Q: A tryptophan sits in a helix at this site on the cysteine-rich VLP domain-containing protein from Oscillospiraceae. The target sequence is: MINKETCGPVYRYEVRNPDYGVLEVNHLSIEGAIREAVRQWGADWRTTACDCTARKLGSARKPRCRRCMREFGRPGDYAAYCPDCERVNEQRRRERAARKEDRRAGMRK

The starting minibinder is: SSYEEEAELFDRVSRLFMDYVKEKGGMSDNEAFRLLLRIFFEVLDENPDASEEEVLNKMREKVKKEVA

Here is the predicted structure of the unmutated complex.
């Protein structure tokens, strides 16, 4: 994620483009924020970046786990679930895969 | 389409000039960003096979001229 590649504080930026609208992104810098916004729009950076403007809104916020609703991680992280809830999600995925394997193996005699 | 490698290169090289351009040129973040982006594309267009070090050196020359 962004924080793993960088040092220093992460900020919230508002990035505007006349063709793509407005996005709020987290990044260390204006250039990074514009790059991230262009990536999220799926736009061509070379032709899009020059028309962007960015405004620093403040410090980035910690993500909130969608399952337990608690804040976790570092400001600017994009994770949807905290580590504990991600472990539960993984276990549920493993259980679904096991049931699928049982069906495929013809266990329904 | 997306030019992720070009954008990442710009991110790395522009980082070295942003504070300098803002201070010496007396300009905002967005103004400095646009100036450096313009210079970056000029360098790439003039030197299509340039290494990252060559891009840096060429940009340094152009940046000095713009804010002198």
């Amino acid at each position: 994620m962004i924080n793993k590649e960088t040092c220093g504080p992460v900020y919230r930026y508002e990035v505007r483009n006349p063709d793509y609208g407005v996005l709020e992104v987290n990044h260390l810098s204006i250039e990074g924020a514009i790059r991230e916004a262009v990536r999220q729009w799926g736009a061509d950076w070379r032709t899009t970046a020059c028309d962007c403007t960015a405004r620093k809104l403040g410090s980035a916020r910690k993500p909130r786990c969608r399952r337990c609703m608690r804040e976790f991680g570092r400001p600017g992280d994009y994770a949807a679930y905290c580590p504990d809830c991600e472990r539960v999600n993984e276990q549920r995925r493993r259980e679904r895969a096991a049931r699928k394997e049982d069906r495929r193996a013809g266990m329904r005699k | 389409s997306s030019y992720e490698e070009e954008a990442e290169l710009f991110d790395r090289v522009s980082r070295l000039f942003m504070d300098y351009v803002k201070e010496k040129g007396g300009m905002s973040d967005n103004e400095a960003f646009r100036l450096l982006l313009r210079i970056f594309f000029e360098v790439l267009d003039e030197n299509p096979d340039a290494s990252e070090e060559e891009v840096l050196n060429k940009m340094r020359e152009k940046v000095k001229k713009e804010v002198a």

How do they meet?

A: Every structure and outcome here is a computed view of the interface, with no laboratory measurement behind it. Binder Ala7 and Phe10 on helix 1, and Leu37, Phe40 and Phe41 on helix 2, gather around target Trp45. Acidic binder residues pair with target Arg35 and Arg46. Each step changes the working design, the best so far.

Q: Were the binder to carry N30E, how would it fare?

A: Likely far worse. Binder Asn30 rests against target Ile30 and Thr53 and hydrogen-bonds to the Ala54 backbone. With glutamate, no reliable pose emerges, perhaps because it is longer and cannot donate that bond.

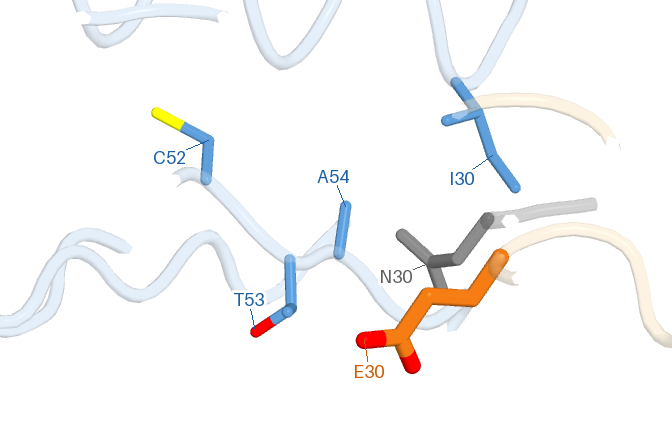
N30E beside target Ile30, Cys52, Thr53 and Ala54, with the old side chain gray, the new orange and target residues blue. These views use one predicted model apiece and draw its polar contacts as dashes; the discussion ignores those that don't recur across predictions.

Q: Would A7L be a gain or a loss?

A: A large predicted loss. Binder Ala7 fits against target Arg35 and Trp45, and leucine leaves the complex uncertain. That space may admit only a compact side chain.

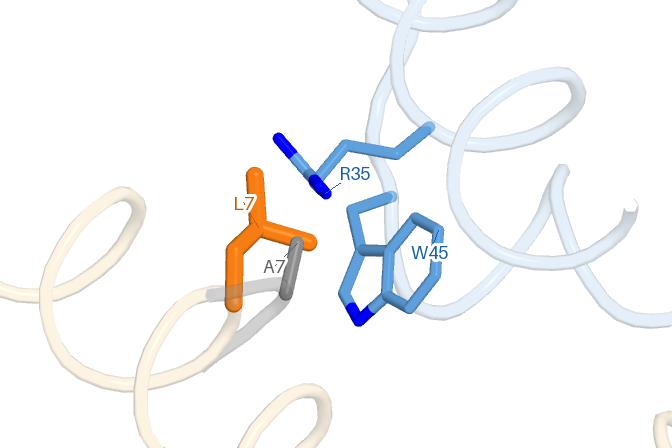
A7L beside target Arg35 and Trp45.

Q: Would F10L make it bind any differently?

A: Yes, far more weakly, by prediction. Binder Phe10 lies against target Trp45, while the variant cannot be placed with confidence. Leucine may be a poor substitute for ring-to-ring packing.

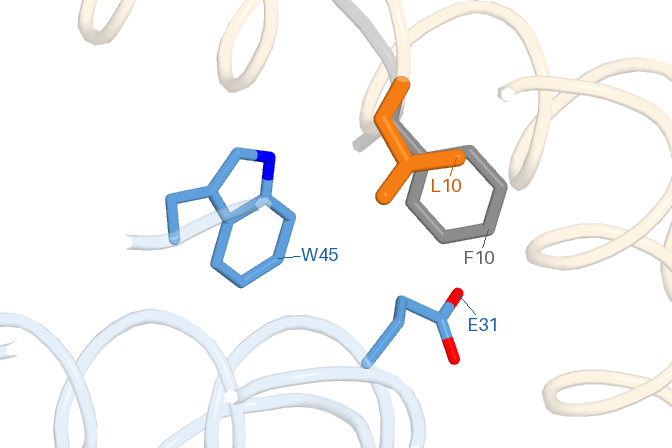
F10L beside target Glu31 and Trp45.

Q: Is E6W with R34M favourable or unfavourable?

A: Strongly unfavourable, as modelled, with no dependable pose. Binder Glu6 gives up a salt bridge to target Arg46, while binder Arg34 only grazes target Cys50, Cys52 and Thr53 beforehand. This step cannot separate the swaps.

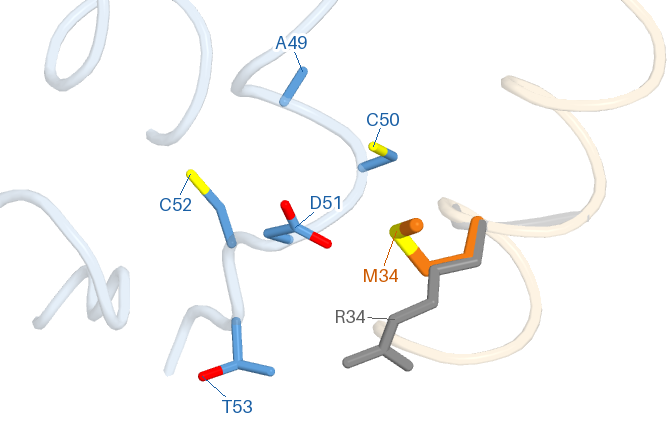
R34M, overlaid on the earlier pose, beside target Ala49 through Thr53.

Q: Is binding gained or reduced with S14V?

A: Predicted binding is sharply reduced. Binder Ser14, on helix 1, just brushes target Glu31, and valine leaves the docking unresolved. So light a contact explains little, though a branched, oily group may sit poorly beside a carboxylate.

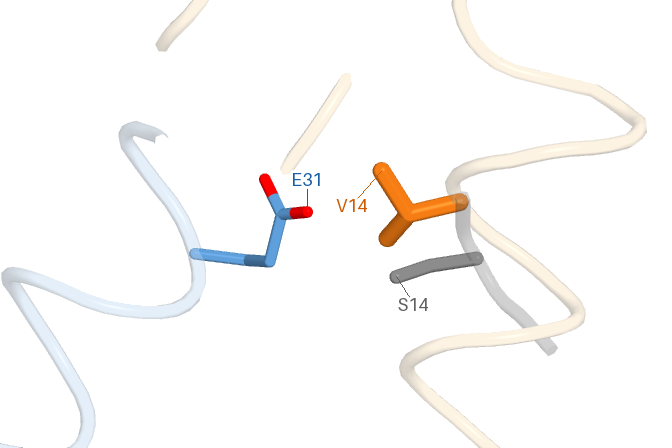
S14V beside target Glu31.

Q: Which way does binding move with D11E?

A: Upward in the prediction, so the working design takes Glu11. Binder Asp11 bridges to target Arg35 but lies near the like-charged target Glu31. Glutamate keeps the bridge and packs against target Glu31 and Gly32, while binder Glu8 now meets target Arg35. The extra carbon may ease the repulsion.

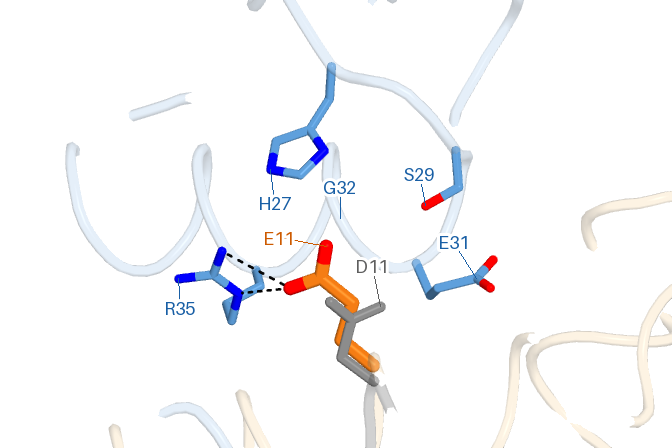
D11E beside target His27, Ser29, Glu31, Gly32 and Arg35.

Q: How would Y3F with F10L fare against that design?

A: Likely far worse. Binder position 3, in a loop, shifts from target Asp44 and Arg46 to Trp45, which binder Leu10 also touches. Binder Glu11 loses its new packing. F10L alone does badly earlier, so it may account for this.

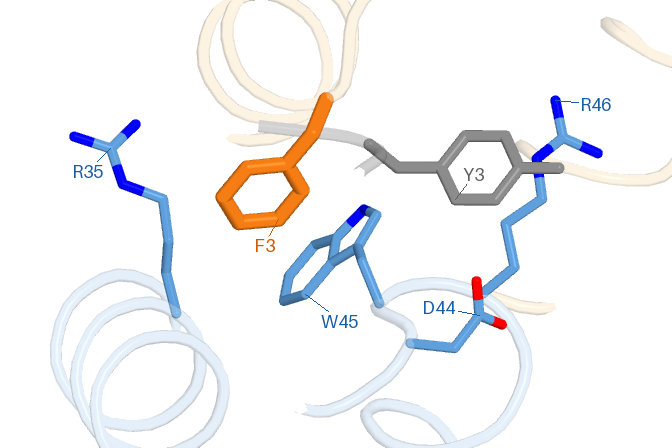
Y3F beside target Arg35, Asp44, Trp45 and Arg46.

Q: Is A7P a gain or a loss?

A: A predicted gain, and it carries forward. Like alanine, proline touches target Arg35 and Trp45. Binder Phe10 gains contact with target Glu31, while binder Tyr3 leaves target Asp44 and Arg46. The compact ring may fit snugly, and helices tolerate proline best near their start.

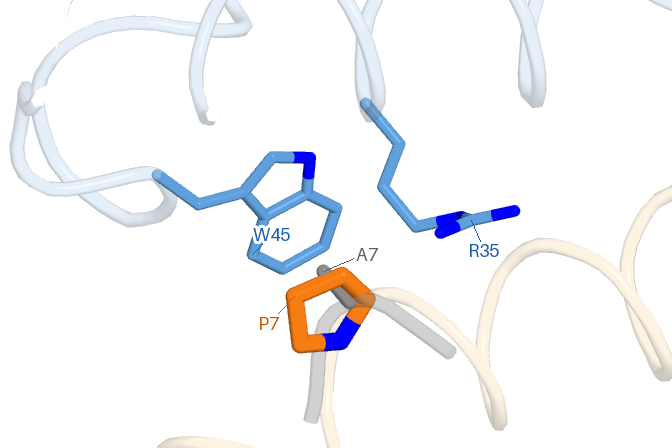
A7P beside target Arg35 and Trp45.

Q: Would P7I change how it binds?

A: Yes, it is expected to bind far more weakly. Isoleucine keeps both of proline's partners, but binder Glu6, Glu8 and Glu11 each lose a contact, despite gains along helix 2. As with leucine here, bulk may displace helix 1.

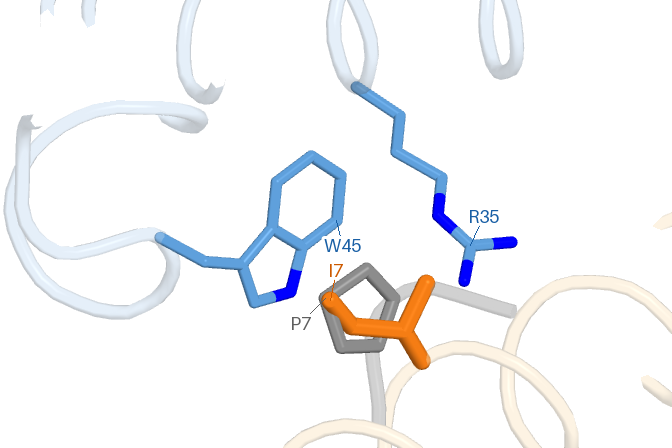
P7I beside target Arg35 and Trp45.

Q: Is F33L favourable or unfavourable?

A: Very unfavourable, as computed. Binder Phe33, on helix 2, spans target Glu31, Ile34 and Ala49. Leucine trades Ala49 for target Ile30, and binder Ser14 loses a hydrogen bond to target Glu31. The broader ring probably fills this patch better.

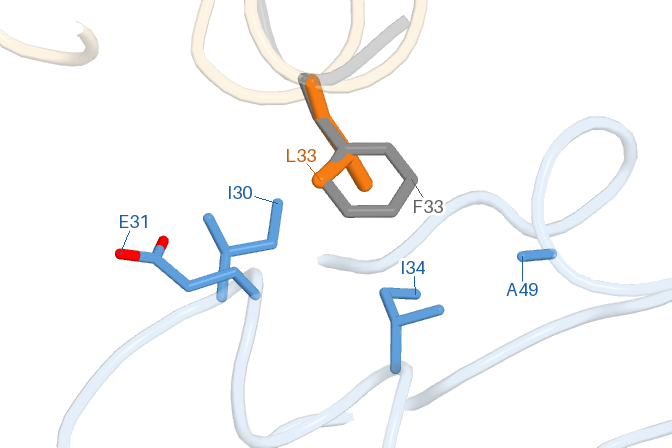
F33L beside target Ile30, Glu31, Ile34 and Ala49.

Q: Is binding gained or reduced with R34K?

A: Neither; predicted binding holds about steady, and arginine stays. In the working design, binder Arg34 hydrogen-bonds to the backbone of target Cys50. Lysine merely skims that area, so the bond seems dispensable.

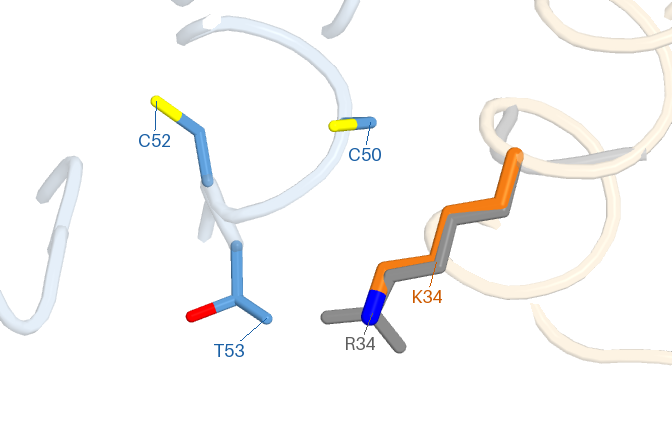
R34K beside target Cys50, Cys52 and Thr53.

Q: Which direction does M18V with F33H take binding?

A: Steeply downward, by prediction. Binder position 18 hardly reaches the target with either residue. Of phenylalanine's partners, binder His33 keeps only target Ile34, and binder Ser14 again loses its hydrogen bond. The smaller, more polar ring is a plausible cause, though not isolated.

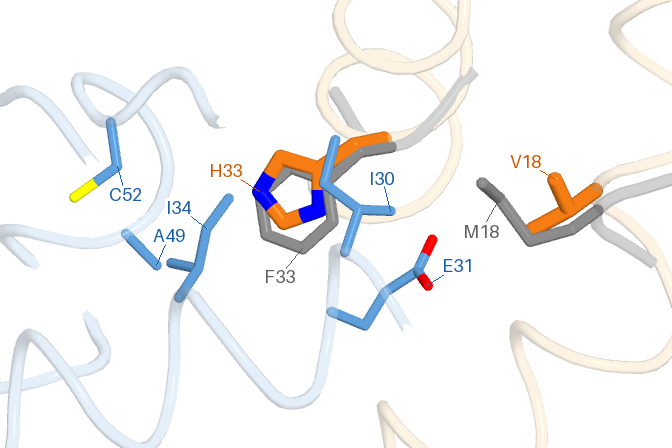
F33H and M18V beside target Ile30, Glu31, Ile34, Ala49 and Cys52.

Q: How would the binder fare with E6L?

A: Likely on par, so Glu6 remains. Leucine preserves its contact with target Trp45 but drops the salt bridge to target Arg46. That bridge appears replaceable.

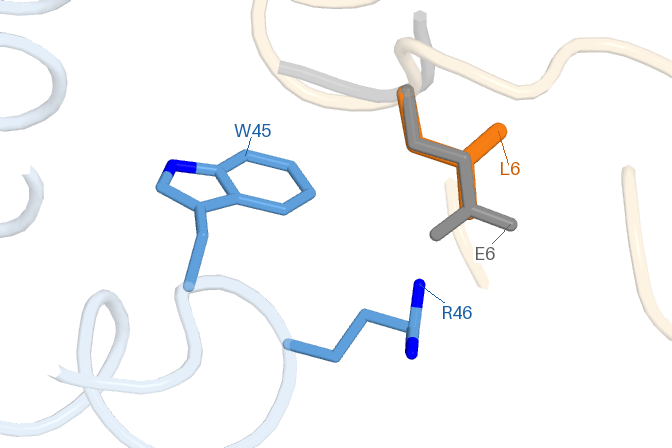
E6L beside target Trp45 and Arg46.

Q: Would R15P with F41E be a gain or a loss?

A: A computed gain, and both join the working design. Binder Pro15 settles against target Glu31, which arginine scarcely reaches. Binder Glu41 gives up phenylalanine's contact with target Trp45 but stays against target Arg46, adding a salt bridge. Binder Glu6 and Phe40 also leave the tryptophan. Closer packing or charge pairing could outweigh those losses, but neither swap earns separate credit.

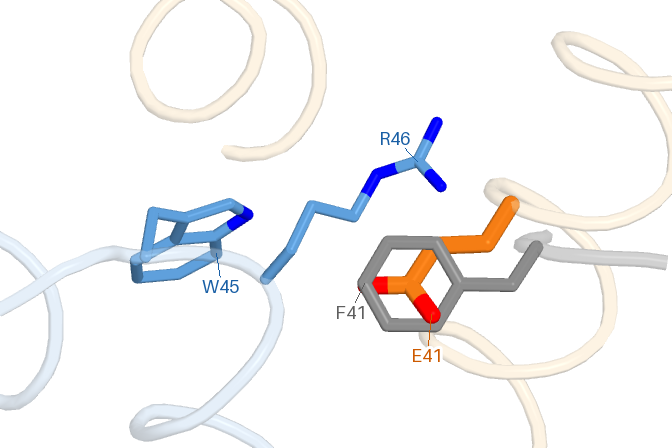
F41E beside target Trp45 and Arg46.

Q: Would D29E with E41L bind any differently?

A: No, essentially the same in the prediction, so neither is kept. Binder Glu29, on helix 2, packs against target Ile30, which aspartate only brushes. Binder Leu41 loses the salt bridge but touches target Trp45 and Arg46, and binder Glu6 and Phe40 return to the tryptophan. Packing may compensate for charge.

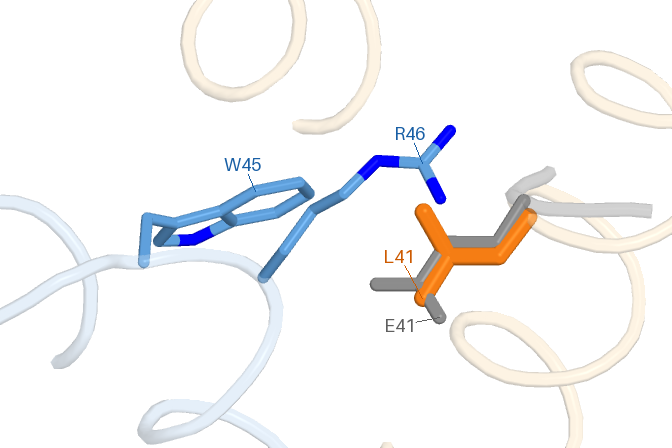
E41L beside target Trp45 and Arg46.

Q: Is E11S with F33R favourable or unfavourable?

A: Heavily unfavourable, as modelled, and no trustworthy pose appears. Serine cannot make binder Glu11's salt bridge to target Arg35, and arginine puts charge where binder Phe33 meets target Ile30, Glu31 and Ile34. Either could be responsible.

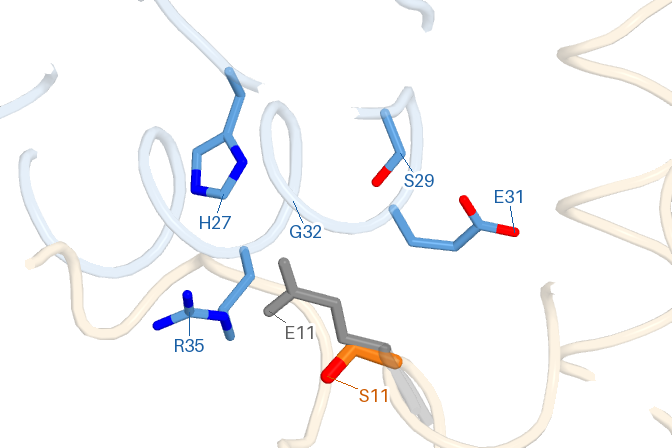
E11S, overlaid on the earlier pose, beside target His27, Ser29, Glu31, Gly32 and Arg35.

Q: Which way does binding go with Y3E and D29E?

A: Far downward, by prediction, with the binder's placement uncertain. Binder Tyr3 has no consistent target contact by this step, and binder Asp29 only grazes target Ile30, so the contacts do not explain it.

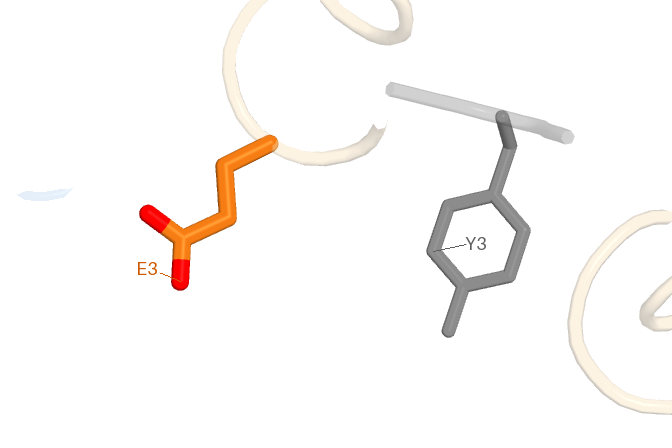
Y3E, overlaid on the earlier pose, with no target residue near enough to draw.

Q: How would D29E fare alone?

A: Likely on par, so the binder keeps Asp29. Glutamate's longer reach firms up the contact with target Ile30 to no evident benefit. This points to Y3E, alone or in combination, behind the preceding loss.

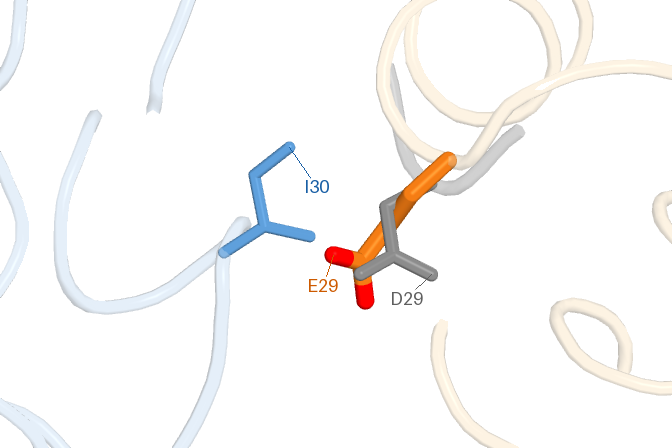
D29E beside target Ile30.

Q: Which design comes out best overall?

A: The one carrying A7P, D11E, R15P and F41E, predicted to be far better than the start, with a confidently modelled interface: SSYEEEPELFERVSPLFMDYVKEKGGMSDNEAFRLLLRIFEEVLDENPDASEEEVLNKMREKVKKEVA

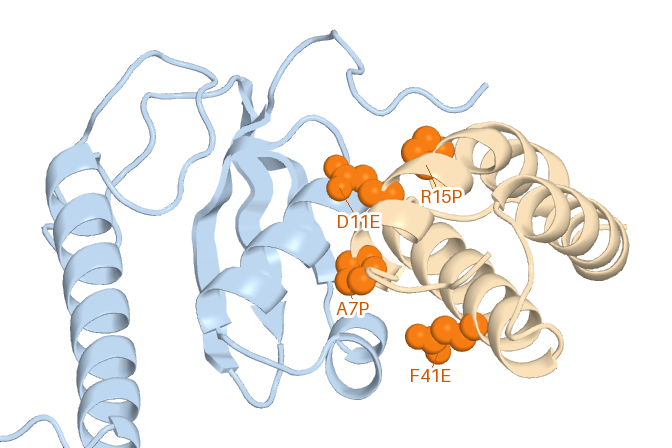
The final complex, with the target pale blue, the binder pale orange and side chains changed from the start as orange spheres.

Q: What does this target want from a binder?

A: The predictions favour a hydrophobic core edged with acids. On helix 1, they favour compact proline at 7 and phenylalanine at 10 against target Trp45, glutamate at 11 reaching target Arg35, and small, polar serine at 14 beside target Glu31.

On helix 2, they favour asparagine at 30 for the backbone of target Ala54 and phenylalanine at 33 over target Ile30 and Ile34. Binder Leu37 meets target Trp45 and binder Asp45 pairs with target Arg46, though neither is varied. Binder Pro15 and Glu41 are favoured as a pair, and leucine seems to serve at 41 too.

Binder positions 6, 29 and 34 allow some change. The predictions argue against bulk at 7, leucine at 10, valine at 14, glutamate at 3 or 30, and smaller or polar side chains at 33.